# Side-chain preferences at a nanobody interface with a DUF5615 protein

The target, a DUF5615 domain-containing protein from Ignavibacteria, is represented by this sequence: MKFLIDNNLSPKLAGSISAFGFECLHVKDIDKQNATDQEIFEFAFENNFIIITADTDFGYLLSRWNRNLPSVILFRFFSYNPTTQLSAIKVIIDNHSGELINGSLILIEPEKIRIRTLPLHK

The starting binder is a 118-residue nanobody: EVQLVESGGGVVQPGGSLRLSCAASGFTSRRYVMYWYRQAAGIERELIATIVPTGRTYYVDSVKGRFTISRDNSENTMYLQMNSLRAEDTGLYYCARLDVSSSAPTYWGQGTLVTVSS

Modelled complex:
């Protein structure tokens, strides 16, 4: 599994996920810090990245995309530090890797994780 | 044509050091995300280190503090300095390139063998 971290999350998160043994890049690592959400989404689809973001607009993009991939891990209602974000991502990797590989939107909220199978439309 | 050639592997005692090289041709190495992977017999390749165009580096926990990835832009070559080697570091070491400007797949070298034995 490969992870791409959106500009609204810390580059330190890329280092922490890489430490788990996964390819993980921040959009700054590939000069896409100023790319649109659509451009990041298309890049992730083409290169088999799972997107990690706090931008709720990715849910809207997924509903219009009408495909199984890319999977998106979306932090909602953000009150968290990088340690809390990393812990939630590790839980998802350890327990929901099948959903990430097969195509899902995983919503991380303060007290729960919600999983929706892609495509969202229909 | 894109090519990657690993070298510098060998036999070393536990606690020893080696420096691996990844010579790149057909592209400018510093413009790409580059990786080091290793593969022990019967196991899938595992990521060990990453270097990005800005010079930022990432490591897996098992090598952090012992291995250092670096780049010599004048020689179009990436390095892996391996210190405090352990028996579990034995394996075939590969360099690889991510192509972030296209949908082209990751390119791989042929590998260089590192054996850590007493």
């Amino acid at each position: 599994m490969k992870f791409l971290i959106d500009n609204n999350l810390s580059p330190k998160l890329a280092g922490s996920i890489s430490a788990f043994g996964f390819e993980c890049l921040h959009v700054k690592d590939i000069d896409k810090q100023n790319a649109t959400d659509q451009e990041i989404f298309e890049f992730a689809f083409e290169n088999n990245f799972i997107i990690i973001t706090a931008d709720t607009d990715f849910g809207y993009l997924l509903s219009r995309w009408n495909r199984n991939l890319p999977s998106v891990i979306l932090f909602r209602f953000f009150s968290y530090n990088p340690t809390t974000q990393l812990s939630a991502i590790k839980v998802i990797i350890d327990n929901h890797s099948g959903e990430l590989i097969n195509g899902s939107l995983i919503l991380i909220e303060p007290e729960k994780i919600r999983i929706r199978t892609l495509p969202l439309h229909k | 044509e894109v090519q990657l050639v690993e070298s510098g592997g060998g036999v070393v005692q536990p606690g020893g050091s080696l420096r691996l090289s990844c010579a790149a041709s057909g592209f400018t190495s510093r413009r790409y995300v580059m990786y080091w992977y290793r593969q022990a017999a019967g196991i899938e390749r595992e990521l060990i280190a990453t270097i990005v165009p800005t010079g930022r580096t990432y490591y897996v926990d098992s090598v952090k503090g012992r291995f250092t990835i670096s780049r010599d832009n004048s020689e179009n070559t990436m390095y892996l300095q391996m210190n405090s080697l352990r028996a579990e570091d034995t394996g075939l070491y590969y360099c690889a390139r991510l192509d972030v400007s296209s949908s082209a797949p990751t390119y791989w070298g042929q590998g260089t063998l590192v054996t850590v034995s007493s």

Both the structures and the effects of substitutions come from computation rather than experiment. Residues are numbered sequentially along each chain, not by an antibody scheme.

In the starting complex, binder residues Y35, Y37 and L47 surround target E23, while binder V33 rests on target L25. CDR2 meets target D29 through V52, R56 and Y58, and framework D61 forms a backbone hydrogen bond with target A19. In CDR3, L98 lies against target F49, V100 against target I30 and F43, and S103 against target E46. Each mutant is made from, and compared with, the best design so far, called the parent sequence.

## Around the target's E23 and D29

If the binder takes on Y35→L/S103→I, its engagement with the target is predicted to be greatly impaired. In the parent sequence, Y35 lies against target E23 and S103 against target E46. Both replacements are aliphatic and may suit these acidic neighbours poorly, but the mutant cannot be placed reliably, and neither substitution can be singled out.

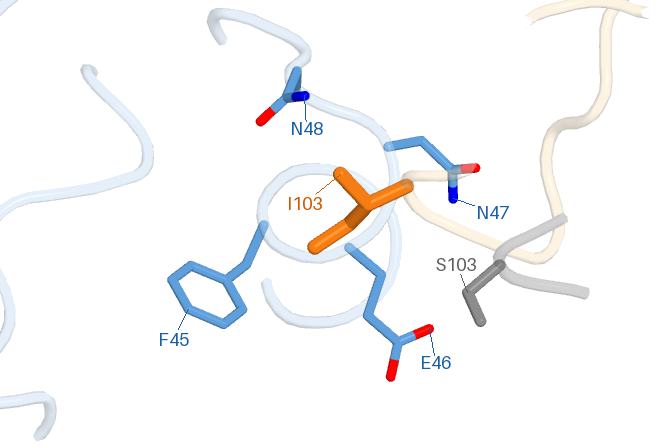
Binder S103→I, overlaid on the parent pose, with the old side chain gray, the new one orange and target F45, E46, N47 and N48 blue. Here and below, any dashes link polar atoms that lie close in one sampled model; only those that persist from model to model count as bonds in the text.

The predicted consequence of R56→D is preserved binding. The arginine's salt bridge to target D29 gives way to one between the aspartate and target K28. This new pairing may offset both the like charge now near D29 and the loss of binder V100's contact with target I30. The substitution is not retained.

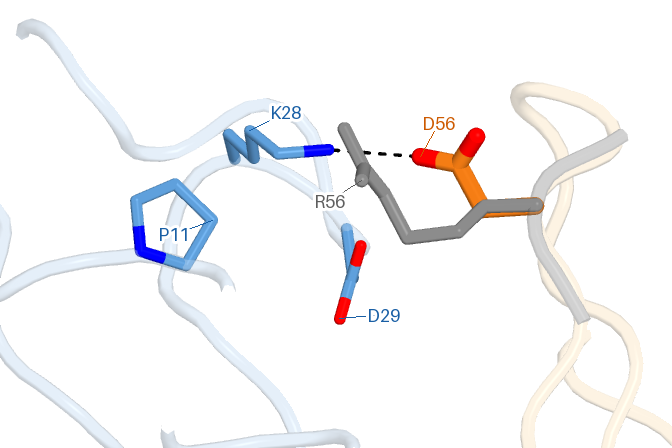
Binder R56→D beside target P11, K28 and D29.

Computation for Y35→R/D99→Y gives much weaker binding. The mutant removes the ring beside target E23 and enlarges a CDR3 residue that only grazes target N47. No dependable structure emerges to show whether the arginine reaches the glutamate, or which change does the damage.

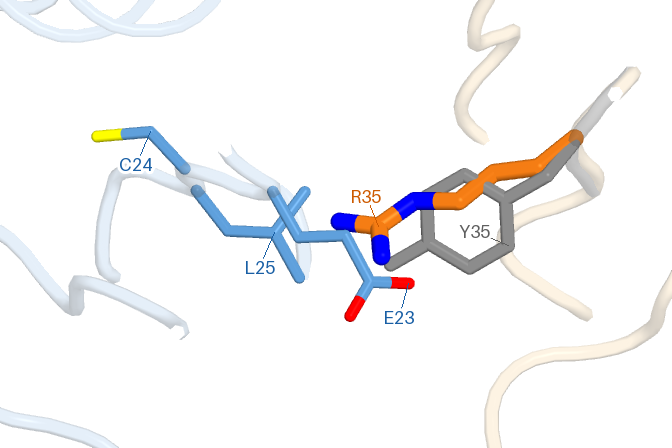
Binder Y35→R, overlaid on the parent pose, near target E23, C24 and L25.

For Y58→N/L98→I/D99→N, the prediction is severely weakened binding. Binder Y58 normally covers target A14, G15, S18 and D29 and hydrogen-bonds to D29, while L98 meets target F49 and D99 brushes target N47. Asparagine is probably too small to replace the tyrosine, although the mutant's pose is uncertain and all three changes may contribute.

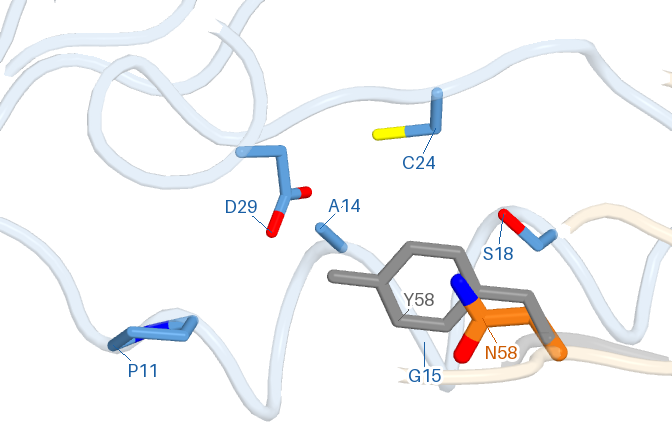
Binder Y58→N with target A14, G15, S18 and D29.

## CDR2 and CDR3 at the edges of the site

Per the model, binding after P53→I/S102→P moves upward. Binder P53 only skims target D29, whereas I53 packs against target I30. Position 102 exchanges a marginal contact with target N47 for packing against E46. Either gain could outweigh the loss of binder V100's contact with I30, and this mutant becomes the parent sequence.

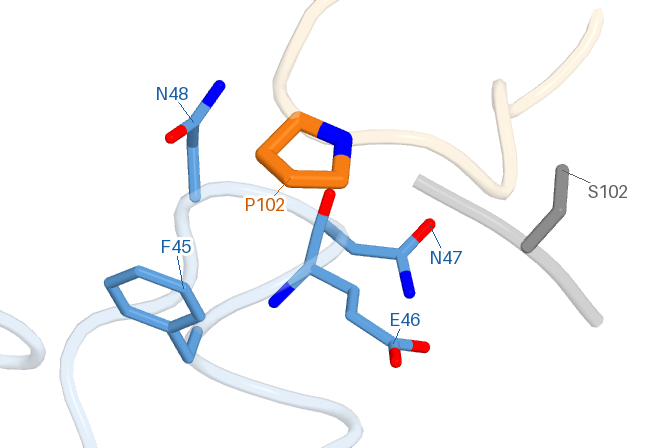
Binder S102→P near target E46 and N47, with the earlier binder overlaid on the new pose.

With I53→P/T57→I/T106→R, engagement is expected to be greatly enhanced. Binder T106 has no stable partner, but R106 forms a salt bridge with target E23, despite the nearby positive charge of target K2. Position 57 makes no lasting contact in either form, and restoring P53 gives up the packing against target I30. The salt bridge is therefore the likeliest explanation, though it is not tested alone. All three substitutions pass into the parent sequence.

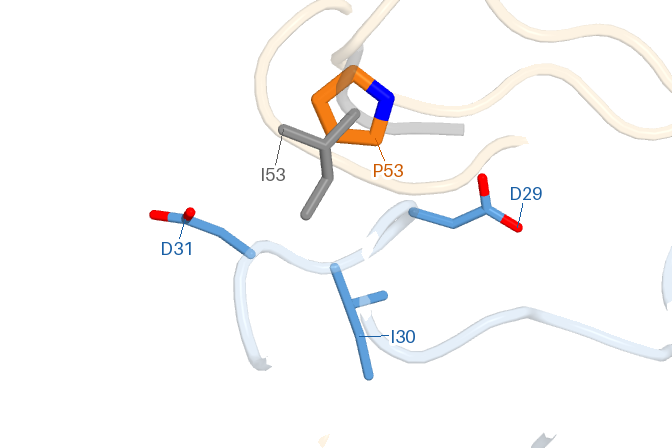
Binder I53→P beside target D29, I30 and D31.

The modelled consequence of P53→L is strengthened binding. In place of proline's glancing contact, leucine makes a backbone-to-backbone hydrogen bond with target D29 and packs against I30. Unlike proline, it offers a backbone NH and a projecting hydrophobic side chain, which plausibly seat the loop better. Binder R31 also gains a salt bridge to target D31, and V100 regains target I30. The parent sequence now includes L53.

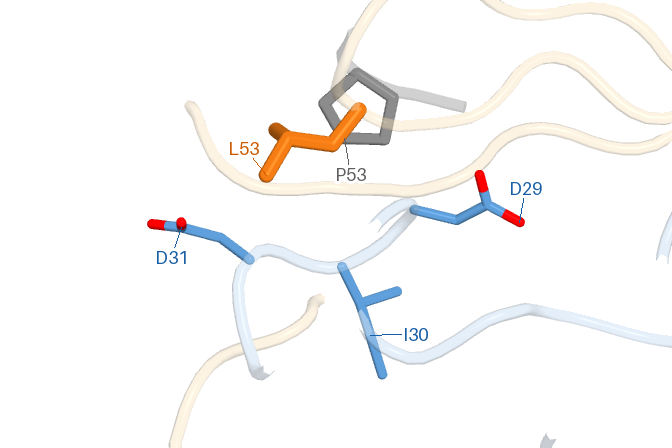
Binder P53→L beside target D29, I30 and D31.

Much weaker binding is computed for L53→P/Y58→K/R106→T. These substitutions remove the leucine at target D29 and I30, the ring spanning target A14, G15 and S18, and the arginine paired with target E23. The losses may add up, but the mutant has no trustworthy pose from which to read new contacts.

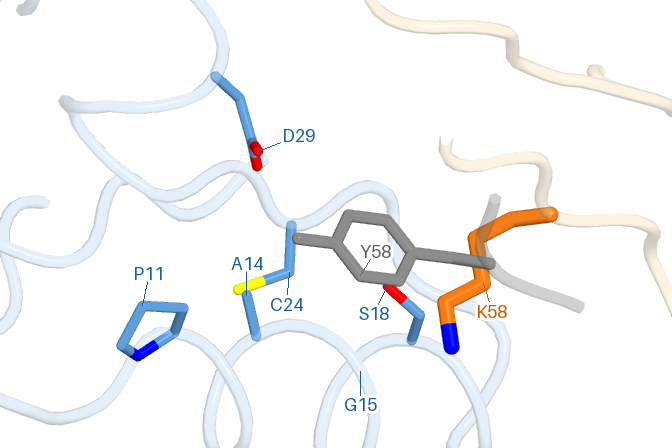
Binder Y58→K with target A14, G15, S18 and D29.

## CDR3 against the target's I30 and F43

The V100→Y/R106→Y mutant is predicted to bind far more weakly than the parent sequence. Y100 keeps valine's contact with target I30 and adds F43. Y106 packs against target E23 and hydrogen-bonds to it, but cannot form a salt bridge. The lost charge, the added bulk at position 100, or both may be responsible.

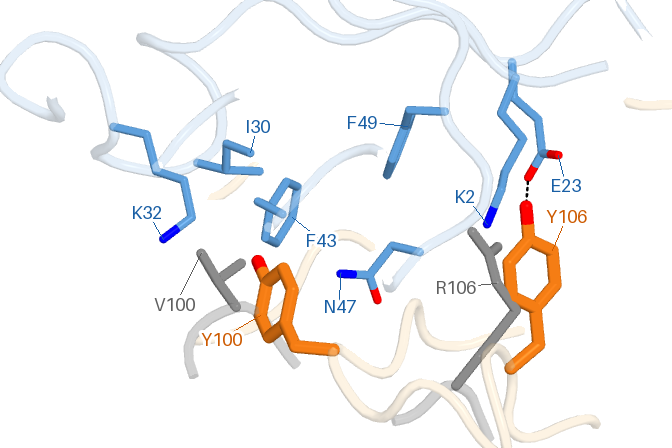
Binder V100→Y/R106→Y with target K2, E23, I30 and F43.

In the model, V100→F moves binding downward. Phenylalanine reaches target F43 as well as I30, yet binder L53 loses both its backbone bond to target D29 and its packing against I30. Because positions 53 and 100 share I30, a large ring at one may displace the other. The parent sequence keeps valine.

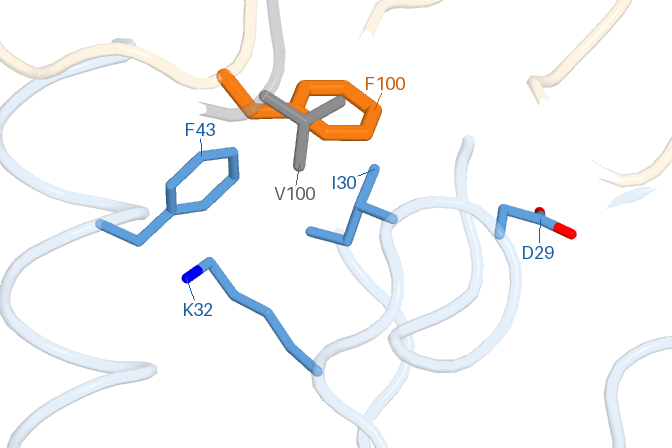
Binder V100→F among target D29, I30, K32 and F43.

## The tyrosines of CDR1 and CDR2

If the binder takes on Y35→R alone, its engagement is expected to be severely impaired. In the current parent sequence, Y35 both packs against target E23 and hydrogen-bonds to it. Arginine keeps the packing and forms a salt bridge, and binder A104 gains target F43, but binder V60 and L98 lose target G21 and F49, respectively. The ion pair seems to come at the price of a shifted interface.

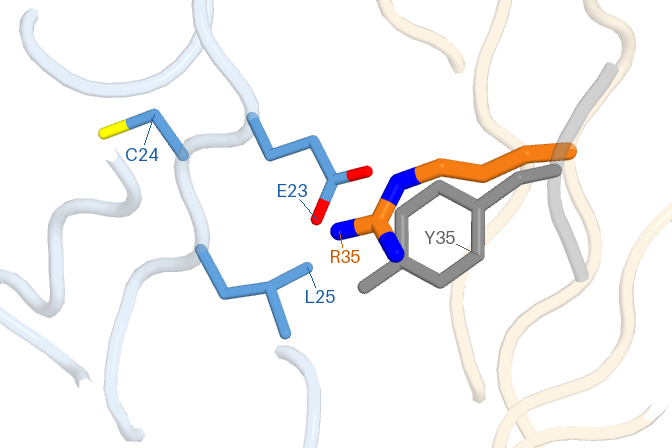
Binder Y35→R near target E23, C24 and L25.

The expected consequence of Y35→F/Y59→N is essentially unchanged binding. F35 stays against target E23 without the hydrogen bond, position 59 remains at the fringe of target S18 and A19, and binder L53 adds contact with target D31. This suggests that the ring at position 35 matters more than its hydroxyl. Neither substitution is carried forward.

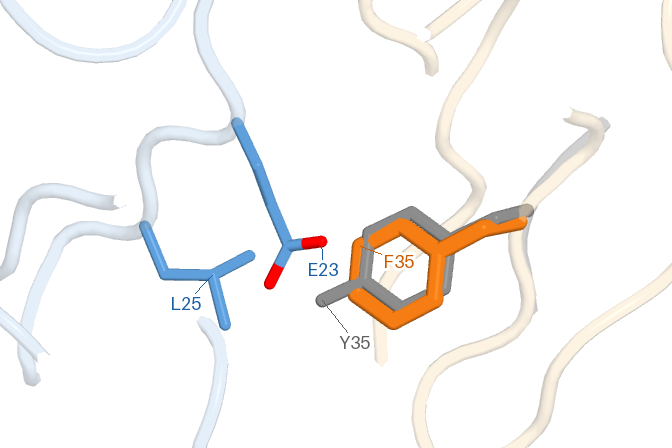
Binder Y35→F beside target E23 and L25.

Computation for Y58→F/V100→Y gives weaker binding. F58 still covers target A14, G15 and S18 but lets go of D29, while Y100 retains target I30 and hydrogen-bonds to the D29 backbone. Binder R56 gains contacts with target P11, and Y37 packs against target E23, yet L53 loses its hold on D29 and I30. That loss echoes V100→F, although the missing hydroxyl at position 58 may also count.

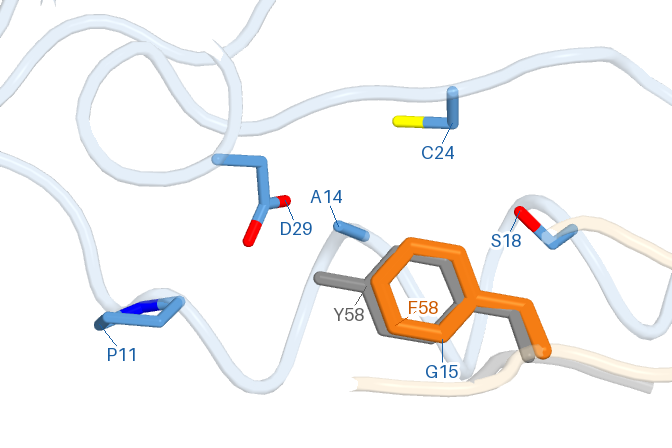
Binder Y58→F with target P11, A14, G15, S18 and D29.

## The flanks of CDR2 and the end of CDR3

For T54→I/Y59→R/R106→G, the prediction is greatly weakened binding. Binder T54 only brushes target K28 and D29, as Y59 does target S18 and A19, whereas R106 supplies a salt bridge to target E23. Losing that bridge is a plausible cause, but with three changes and no reliable pose it remains an inference.

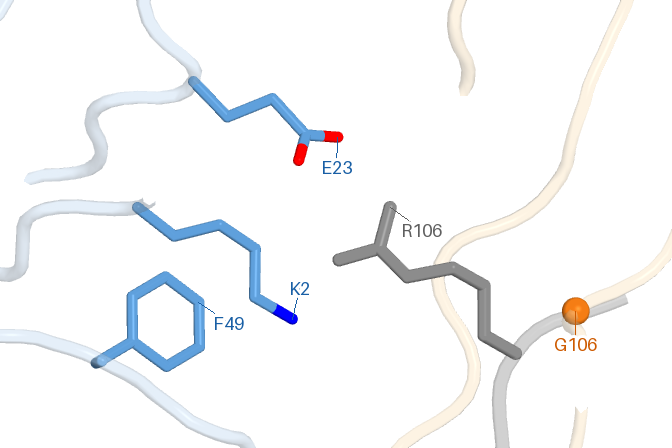
Binder R106→G near target K2, E23 and F49.

Per the model, binding after Y59→D moves neither up nor down. Like tyrosine, aspartate scarcely reaches target S18 and A19, which probably explains why so different a side chain is tolerated. The parent sequence stands.

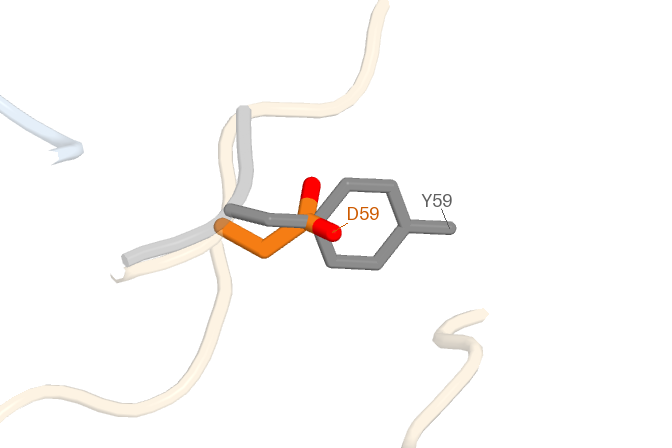
Binder Y59→D, with no target residue close enough to be drawn.

With R56→D/A104→S/R106→T, engagement is predicted to be strongly impaired. Binder R56 by now only grazes target D29, and aspartate brings a like charge there without the earlier bridge to target K28. Position 104 loses its faint contact with target N47, and T106 no longer engages target E23. Since R56→D was tolerated in the starting design, suspicion falls on the loss of R106, though repulsion may add to it.

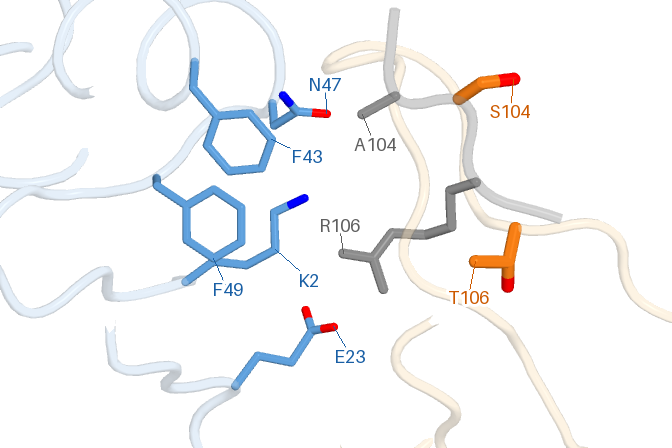
Binder A104→S/R106→T with target K2, E23, F43, N47 and F49.

The computed consequence of A104→S alone is preserved binding. Alanine and serine both sit at the margin of target N47, so this small change is unlikely to explain the preceding result by itself. It is not retained.

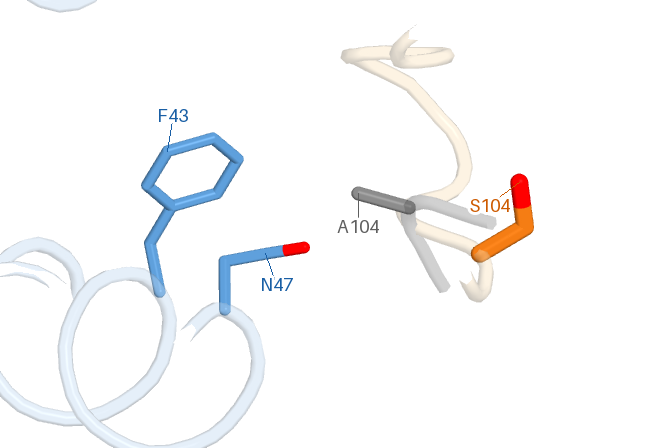
Binder A104→S near target F43 and N47.

## The interface as a whole

The best design carries P53→L/T57→I/S102→P/T106→R. Its interface is modelled with confidence, and it is predicted to bind far better than the starting nanobody.

Its sequence is: EVQLVESGGGVVQPGGSLRLSCAASGFTSRRYVMYWYRQAAGIERELIATIVLTGRIYYVDSVKGRFTISRDNSENTMYLQMNSLRAEDTGLYYCARLDVSPSAPRYWGQGTLVTVSS

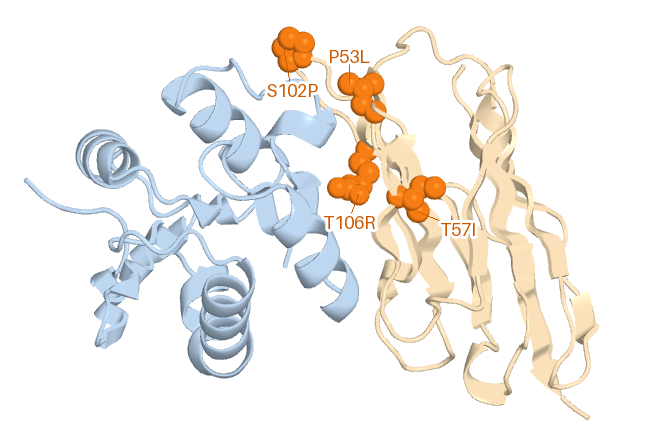
The final complex, with the target pale blue, the binder pale orange and the side chains that differ from the start as orange spheres.

The predictions favor a binder organized around two acidic target residues. At E23, they favor an aromatic ring at binder position 35, supported by Y37 and L47, with the positive charge supplied by R106. Every mutant that gives up R106 fares far worse, although each also carries other substitutions. At target D29 and its neighbour I30, they favor leucine over proline at binder position 53, a compact valine at 100, and a tyrosine at 58 that links D29 to the target helix bearing A14, G15 and S18.

Binder positions 56, 59 and 104 tolerate the single substitutions tried. The changes to avoid are arginine at 35, aromatic bulk at 100 and, on less direct evidence, loss of the ring at 58. An added salt bridge or hydrophobic contact appears to help only when the rest of the interface stays largely in place.